The binder covers a largely helical surface on an archaeal VOC family protein, where an acid-rich stretch lies beside a helix carrying basic side chains. The binder is a 121-residue nanobody, numbered sequentially along its chain. All structures and binding effects described here are computed, not measured.

Target: MPPGFTAVTPYLTVDDPDELLDFAKAAFDAEEVKDQRALGPDGKLMHTAFRVEGCIIETGRASSSWKALPAAIHLYVRDADAAYGRALKAGGASLHEVRDMEYGERSGAVRDSCGNHWYIATYTGLPAKNR

Starting binder: EVQLVESGGGTVQPGGSLRLSCEVSGTISKILLMGWDRQAPGKQRELVATILDSGRTIYADSVKGRFAISRDKDKNTVYLEMNNLKPEDTAVYYCDVVAKLSWSTNTDRSWGQGTQVTVSS

The predicted pose of the binder on its target:
């Protein structure tokens, strides 16, 4: 496999891959994988990949044969409050605000302009038993 | 370290215009976005406008069509042209930037001290 790719690598089919890439760069400091970029004859972005938190996500332009397919991504970050705030600033819409969850994470959720859901979380672990 | 210097605030009558500017300086390896927030007395801070590195712009619904964000990449300066101002636009306006510094484990969001915009007759 190419560096950073995994046996299960997410592929996001969206109407506008440029818009998704812009969002991911601003919200999560995503870095485009340079050699994955493919343009159509009209210069439109047809396919690319970006790295978020060391993992590769691919994206491609929807068509009549490959319709847009909104996804849900659970993304672990060092500071969920900061990443959630950036995601809103980058054009995302809040699904829920960041809060502490009983299952050991601080998380919030944002819907991007392509329709994908991002569950942005910082793992905190389960509380220690009271002694 | 990032410094932000805002200017252009003031008092205007309803229907008036203002242009805010914010010069960003410091040791920055990458800017992810620049923008403007505002906070009116007794209200929560709200997003006004964002410009992404690609040049794509995003506006709050309440200001769409009246405000225009732009930037000068050579001067690391972001602008907010505010037209047809209304009393509900009265607030402290904060320039903000999200930037990456060397080795930072987070992407730092910095904002200035704010500039007052007052819309009243």

In the starting model, binder D37 and D96 form salt bridges with target K89, while L33 and L47 pack against it and T50 hydrogen-bonds to its backbone. In CDR2, L52, S54 and R56 meet target D22. Binder K30 and K100 pair with target D29. This design is the current lead.

Computationally, the binder carrying G35R/V98G binds far less favorably than the current lead. Originally, binder G35 grazes target K89 and V98 packs against target R86; the variant has no reliable pose. An arginine could crowd and repel K89, while glycine removes the packing side chain, but the two effects cannot be separated.

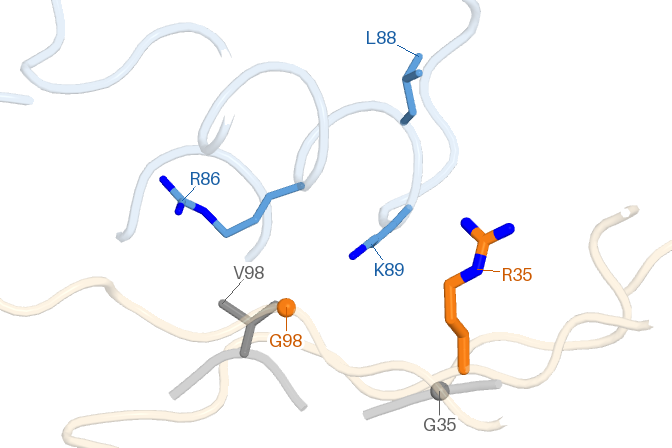
G35R/V98G near target R86, L88 and K89, with old side chains in gray, new ones in orange and target residues in blue. Only one of the repeated predictions is pictured each time, with dashes for its possible hydrogen bonds; the text follows the consensus of the predictions, so the two can differ.

Variant D96R/T105D is predicted to be strongly affinity-lowering. Binder D96 pairs with target K89 in the lead, whereas T105 only brushes target R78. The variant cannot be placed with confidence. Reversing the charge beside K89 is the likelier cause, although neither mutation is tested alone.

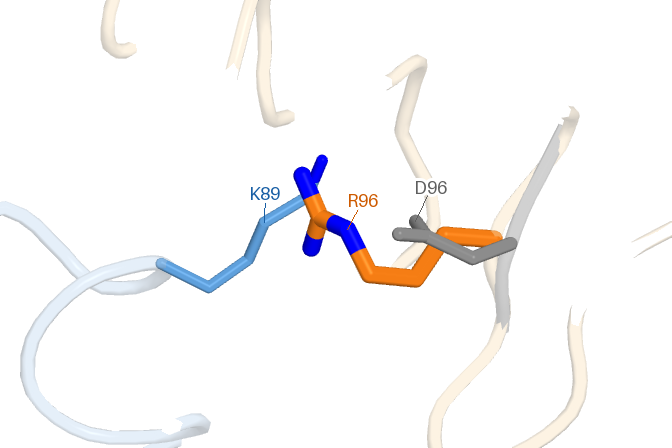
D96R beside target K89, with the variant laid onto the earlier pose.

The T107N mutation leaves predicted affinity about the same. Binder T107 lightly touches target D29 and R86, and asparagine retains only the faint R86 contact. Exchanging small polar residues seems to matter little here, and the mutation is not kept.

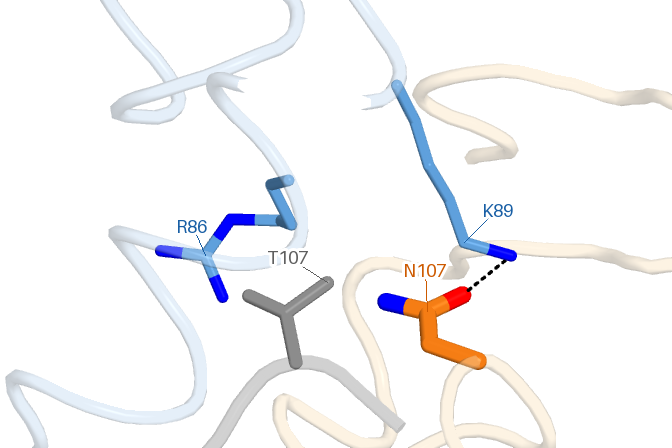
T107N near target R86 and K89, with the old binder laid onto the new pose.

Per the model, binding after G35N/V98A moves sharply downward. No dependable pose remains to compare with the contacts of binder G35 to target K89 and V98 to target R86. These substitutions are milder than G35R/V98G and add no charge, which suggests that position 35 lacks room, that position 98 needs bulk, or both.

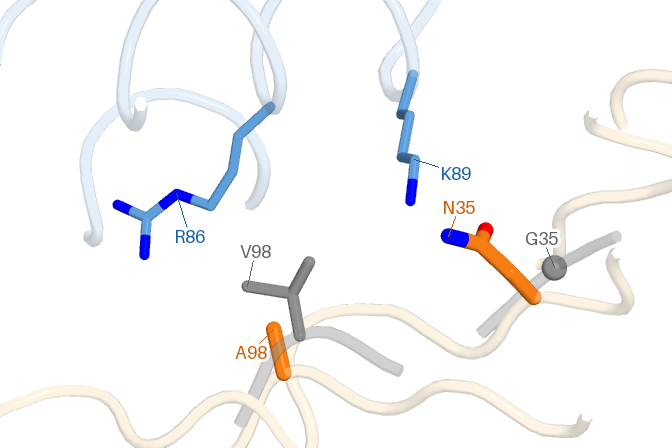
G35N/V98A near target R86 and K89.

The binder carrying R56K is computed to bind less well than the current lead. Binder R56 packs on target E19 and forms a salt bridge with target D22. Lysine pairs with E19 instead and leaves D22. Positive charge alone thus appears insufficient, and the longer reach and broad guanidinium group of arginine may suit this site.

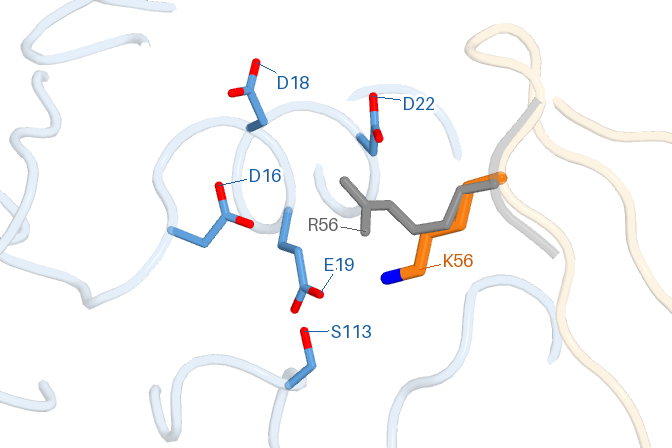
R56K among target D16, D18, E19, D22 and S113.

Variant R109A is classed as affinity-preserving in the prediction. Binder R109 places a positive charge close to target K89, and alanine makes no lasting contact. Removing the apparent repulsion is not enough by itself, so the starting design remains the lead.

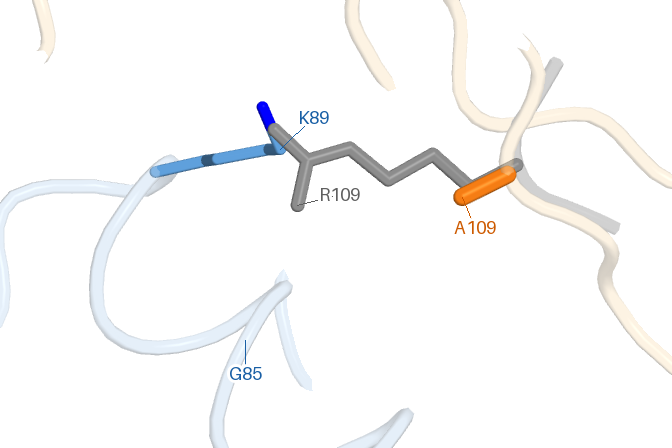
R109A near target G85 and K89.

The I58K/T107N mutations compromise predicted affinity. Binder I58 packs on target A90 and G91; lysine keeps G91, gives up A90 and forms a salt bridge with target E19. Position 107 loses its faint contacts. Because T107N alone is neutral on this background, I58K is the probable cause, and its new salt bridge apparently does not make up for replacing the isoleucine.

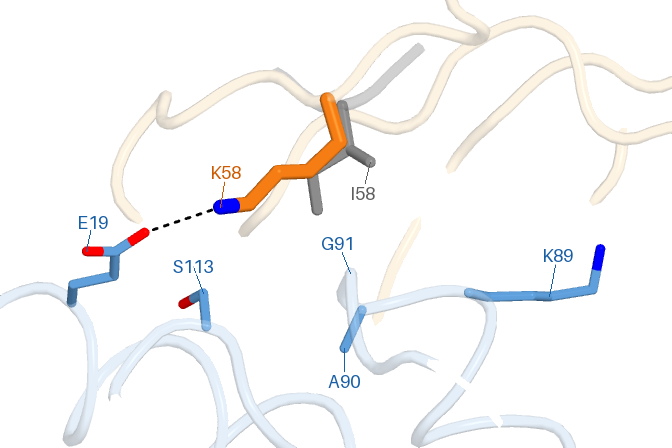
I58K near target E19, K89, A90, G91 and S113.

Modelled binding after D108V/R109L moves upward. Binder L109 packs on target G85 and K89, replacing the like-charge approach of arginine, while position 108 makes no steady contact before or after. Elsewhere, binder R56 gains a salt bridge with target D16, binder K30 and L32 leave target D29, and binder I58 loses its packing on A90. Given the neutral R109A result, added nonpolar contact is a plausible explanation, but D108V may contribute. Both mutations are carried forward in the current lead.

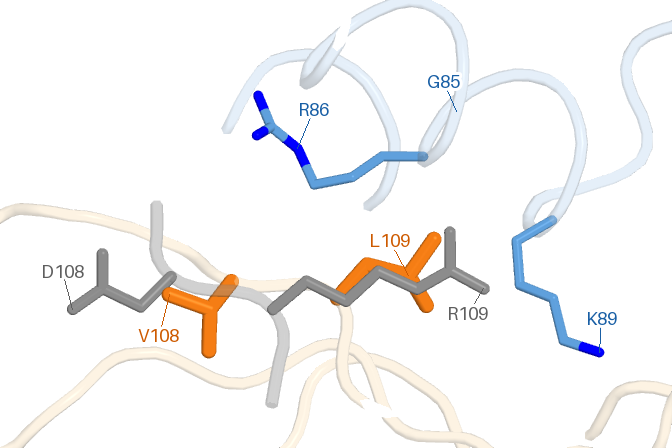
D108V/R109L near target G85, R86 and K89.

In the calculation, the binder carrying V98I binds comparably to the current lead. Valine packs on target R86, and isoleucine reaches K89 as well. Binder K100 also gains a salt bridge with target E31. The position accommodates a slightly larger branched side chain without evident benefit, and valine stays.

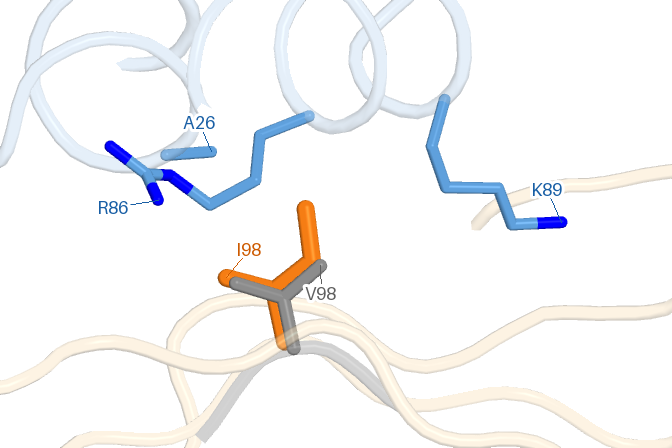
V98I near target A26, R86 and K89.

Variant L52F is predicted to be affinity-enhancing. Binder L52 packs on target D22, whereas phenylalanine contacts both D22 and A90, so the ring plausibly fills space between the two helices. Binder K100 gains the E31 salt bridge and R56 loses the one with D16. The E31 pairing also appears with the neutral V98I, which points toward packing as the source of the gain. L52F joins the current lead.

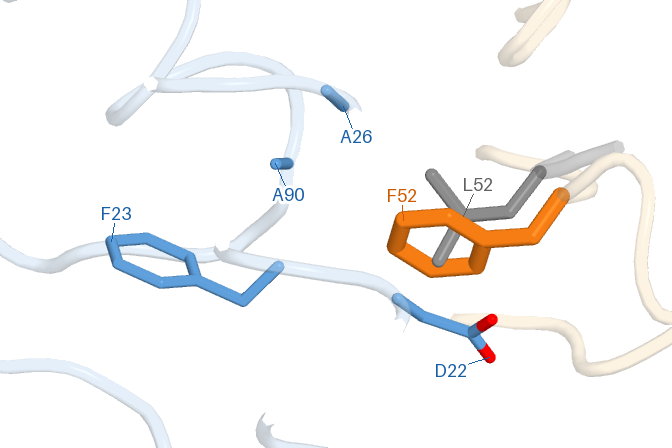
L52F among target D22, F23, A26 and A90.

On this background, T107N again spares predicted affinity. Binder T107 now sits closer to the target, hydrogen-bonding to D29 and making a backbone hydrogen bond and packing contact with R86. Asparagine keeps the hydrogen bonds, adds backbone bonds involving target K25, A26 and D29, and packs on D29 instead of R86. Binder V98 gains contact with A26, while K100 loses E31. The richer network brings no net advantage, perhaps because polar groups must shed water to form it, and threonine is retained.

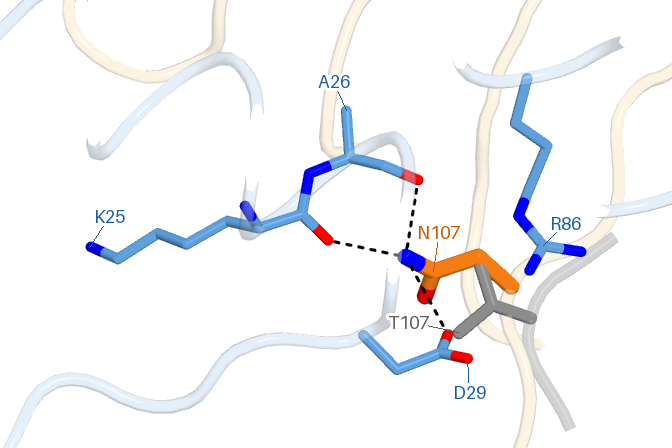
T107N among target K25, A26, D29 and R86.

Per the model, binding after T105K/N106R moves neither up nor down. Binder position 105 only skims target D29 as either residue. N106 has no steady contact, and arginine brings a like charge near target R78. These positions appear peripheral, and the lead is unchanged.

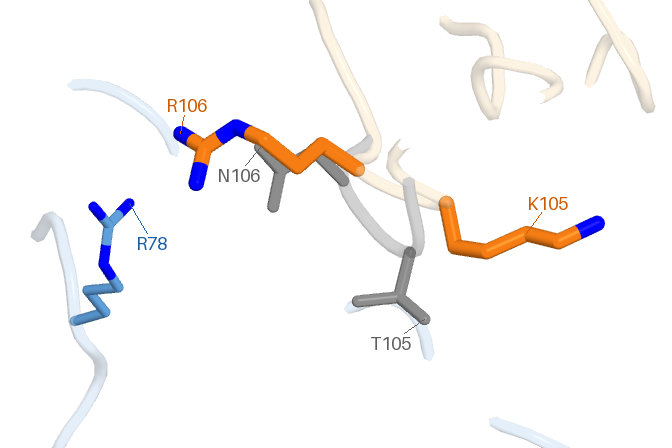
T105K/N106R with target R78.

Computationally, the binder carrying I58W/T107Y binds much less favorably than the current lead. The light contact of binder I58 with target A90 and G91 disappears with tryptophan. Tyrosine at 107 makes backbone hydrogen bonds with target D29 and R86 and packs on D29, but lacks threonine's side-chain bond to D29 and its packing on R86. Binder L33, V98 and K100 lose contacts with target A26, R86 and E31, respectively, while binder L32 and N106 gain contacts with target K25 and D29. The bulky rings may shift the binder, though neither can be singled out.

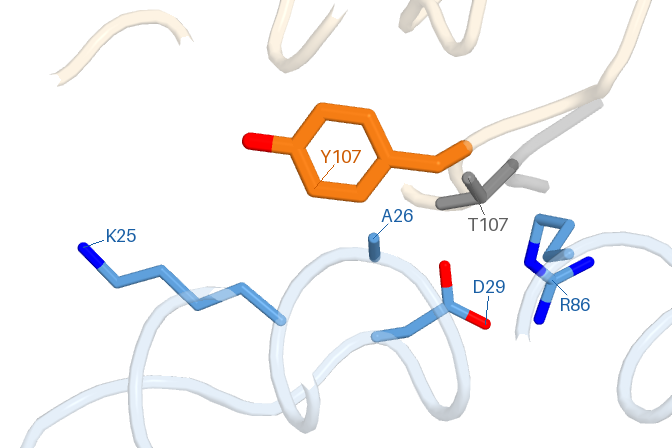
T107Y among target K25, A26, D29 and R86.

Variant F52W is predicted to lower affinity greatly. Tryptophan packs on target D22 and A90 just as phenylalanine does, but binder S54 loses its hydrogen bond to D22 and L33 its packing on A26. New contacts from binder V98 to A26 and from T107 to D29 do not compensate. The larger ring probably overfills the site and displaces its neighbors, so phenylalanine stays.

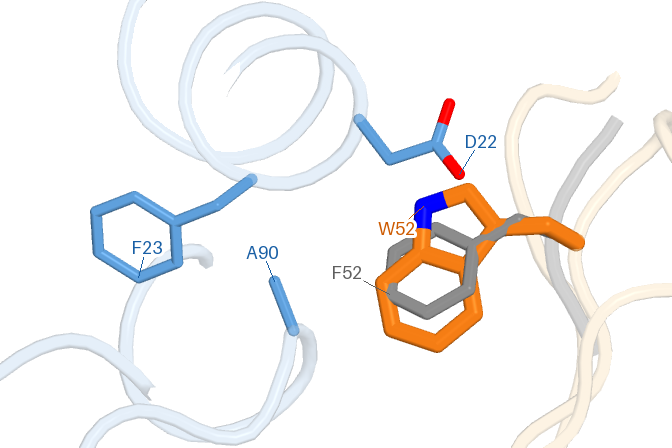
F52W near target D22, F23 and A90.

The R56Q/L109W mutations severely reduce predicted affinity. Glutamine at binder position 56 still packs on target E19 but cannot form the salt bridge with D22. Tryptophan at 109 contacts target G85 and K89 as leucine does, while binder T50 loses its hydrogen bond to the K89 backbone. The loss at D22 echoes R56K, and crowding by tryptophan may add to it, but their shares are unresolved. Neither is kept.

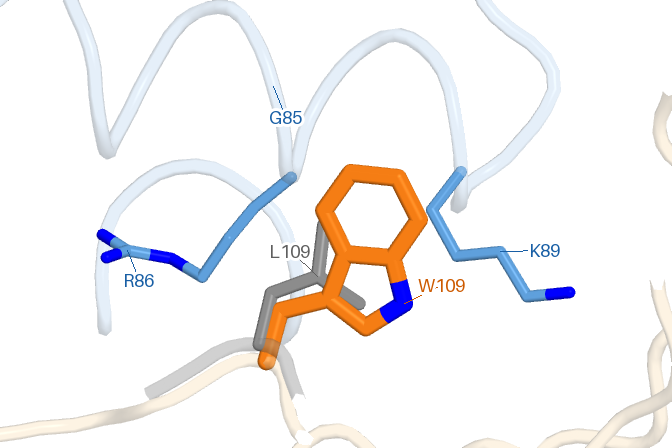
L109W near target G85, R86 and K89.

The best design overall carries L52F/D108V/R109L. It is predicted to bind far better than the starting design, with a confidently modelled interface.

Final binder: EVQLVESGGGTVQPGGSLRLSCEVSGTISKILLMGWDRQAPGKQRELVATIFDSGRTIYADSVKGRFAISRDKDKNTVYLEMNNLKPEDTAVYYCDVVAKLSWSTNTVLSWGQGTQVTVSS

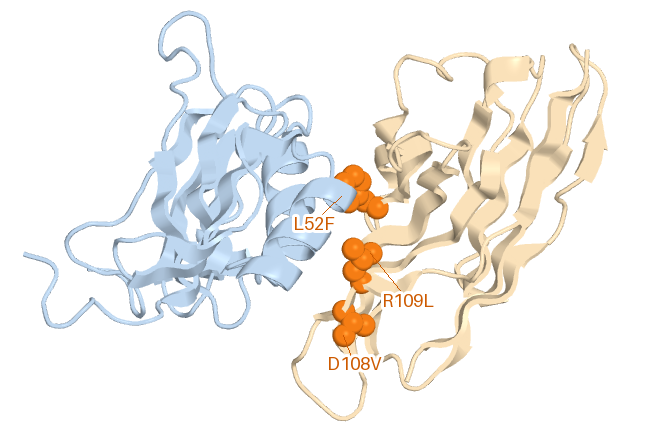
The final complex, with the target in pale blue, the binder in pale orange and side chains that differ from the start as orange spheres.

The predictions favor a binder that surrounds target K89, with acidic D37 and D96 pairing with its charge, nonpolar L33, L47 and L109 packing against it, and T50 bonding to its backbone. Leucine at 109 is supported only together with V108. Target D22 is best served by arginine at binder position 56, the hydroxyl of S54, and phenylalanine at 52, which also reaches A90. Target R86 accepts valine or isoleucine at binder position 98, while binder K100 and a small polar residue at 107 engage the acidic loop around target D29.

The predictions disfavor tryptophan at binder position 52 and lysine at 56. On the less certain evidence of paired mutations, they also argue against reversing the charge at 96, enlarging G35 while shrinking V98, replacing I58, putting glutamine at 56, and placing large aromatics at 107 or 109. Extra polar contacts around the rim bring no predicted gain on their own, whereas the improvements accompany moderately sized nonpolar side chains against the target's helices.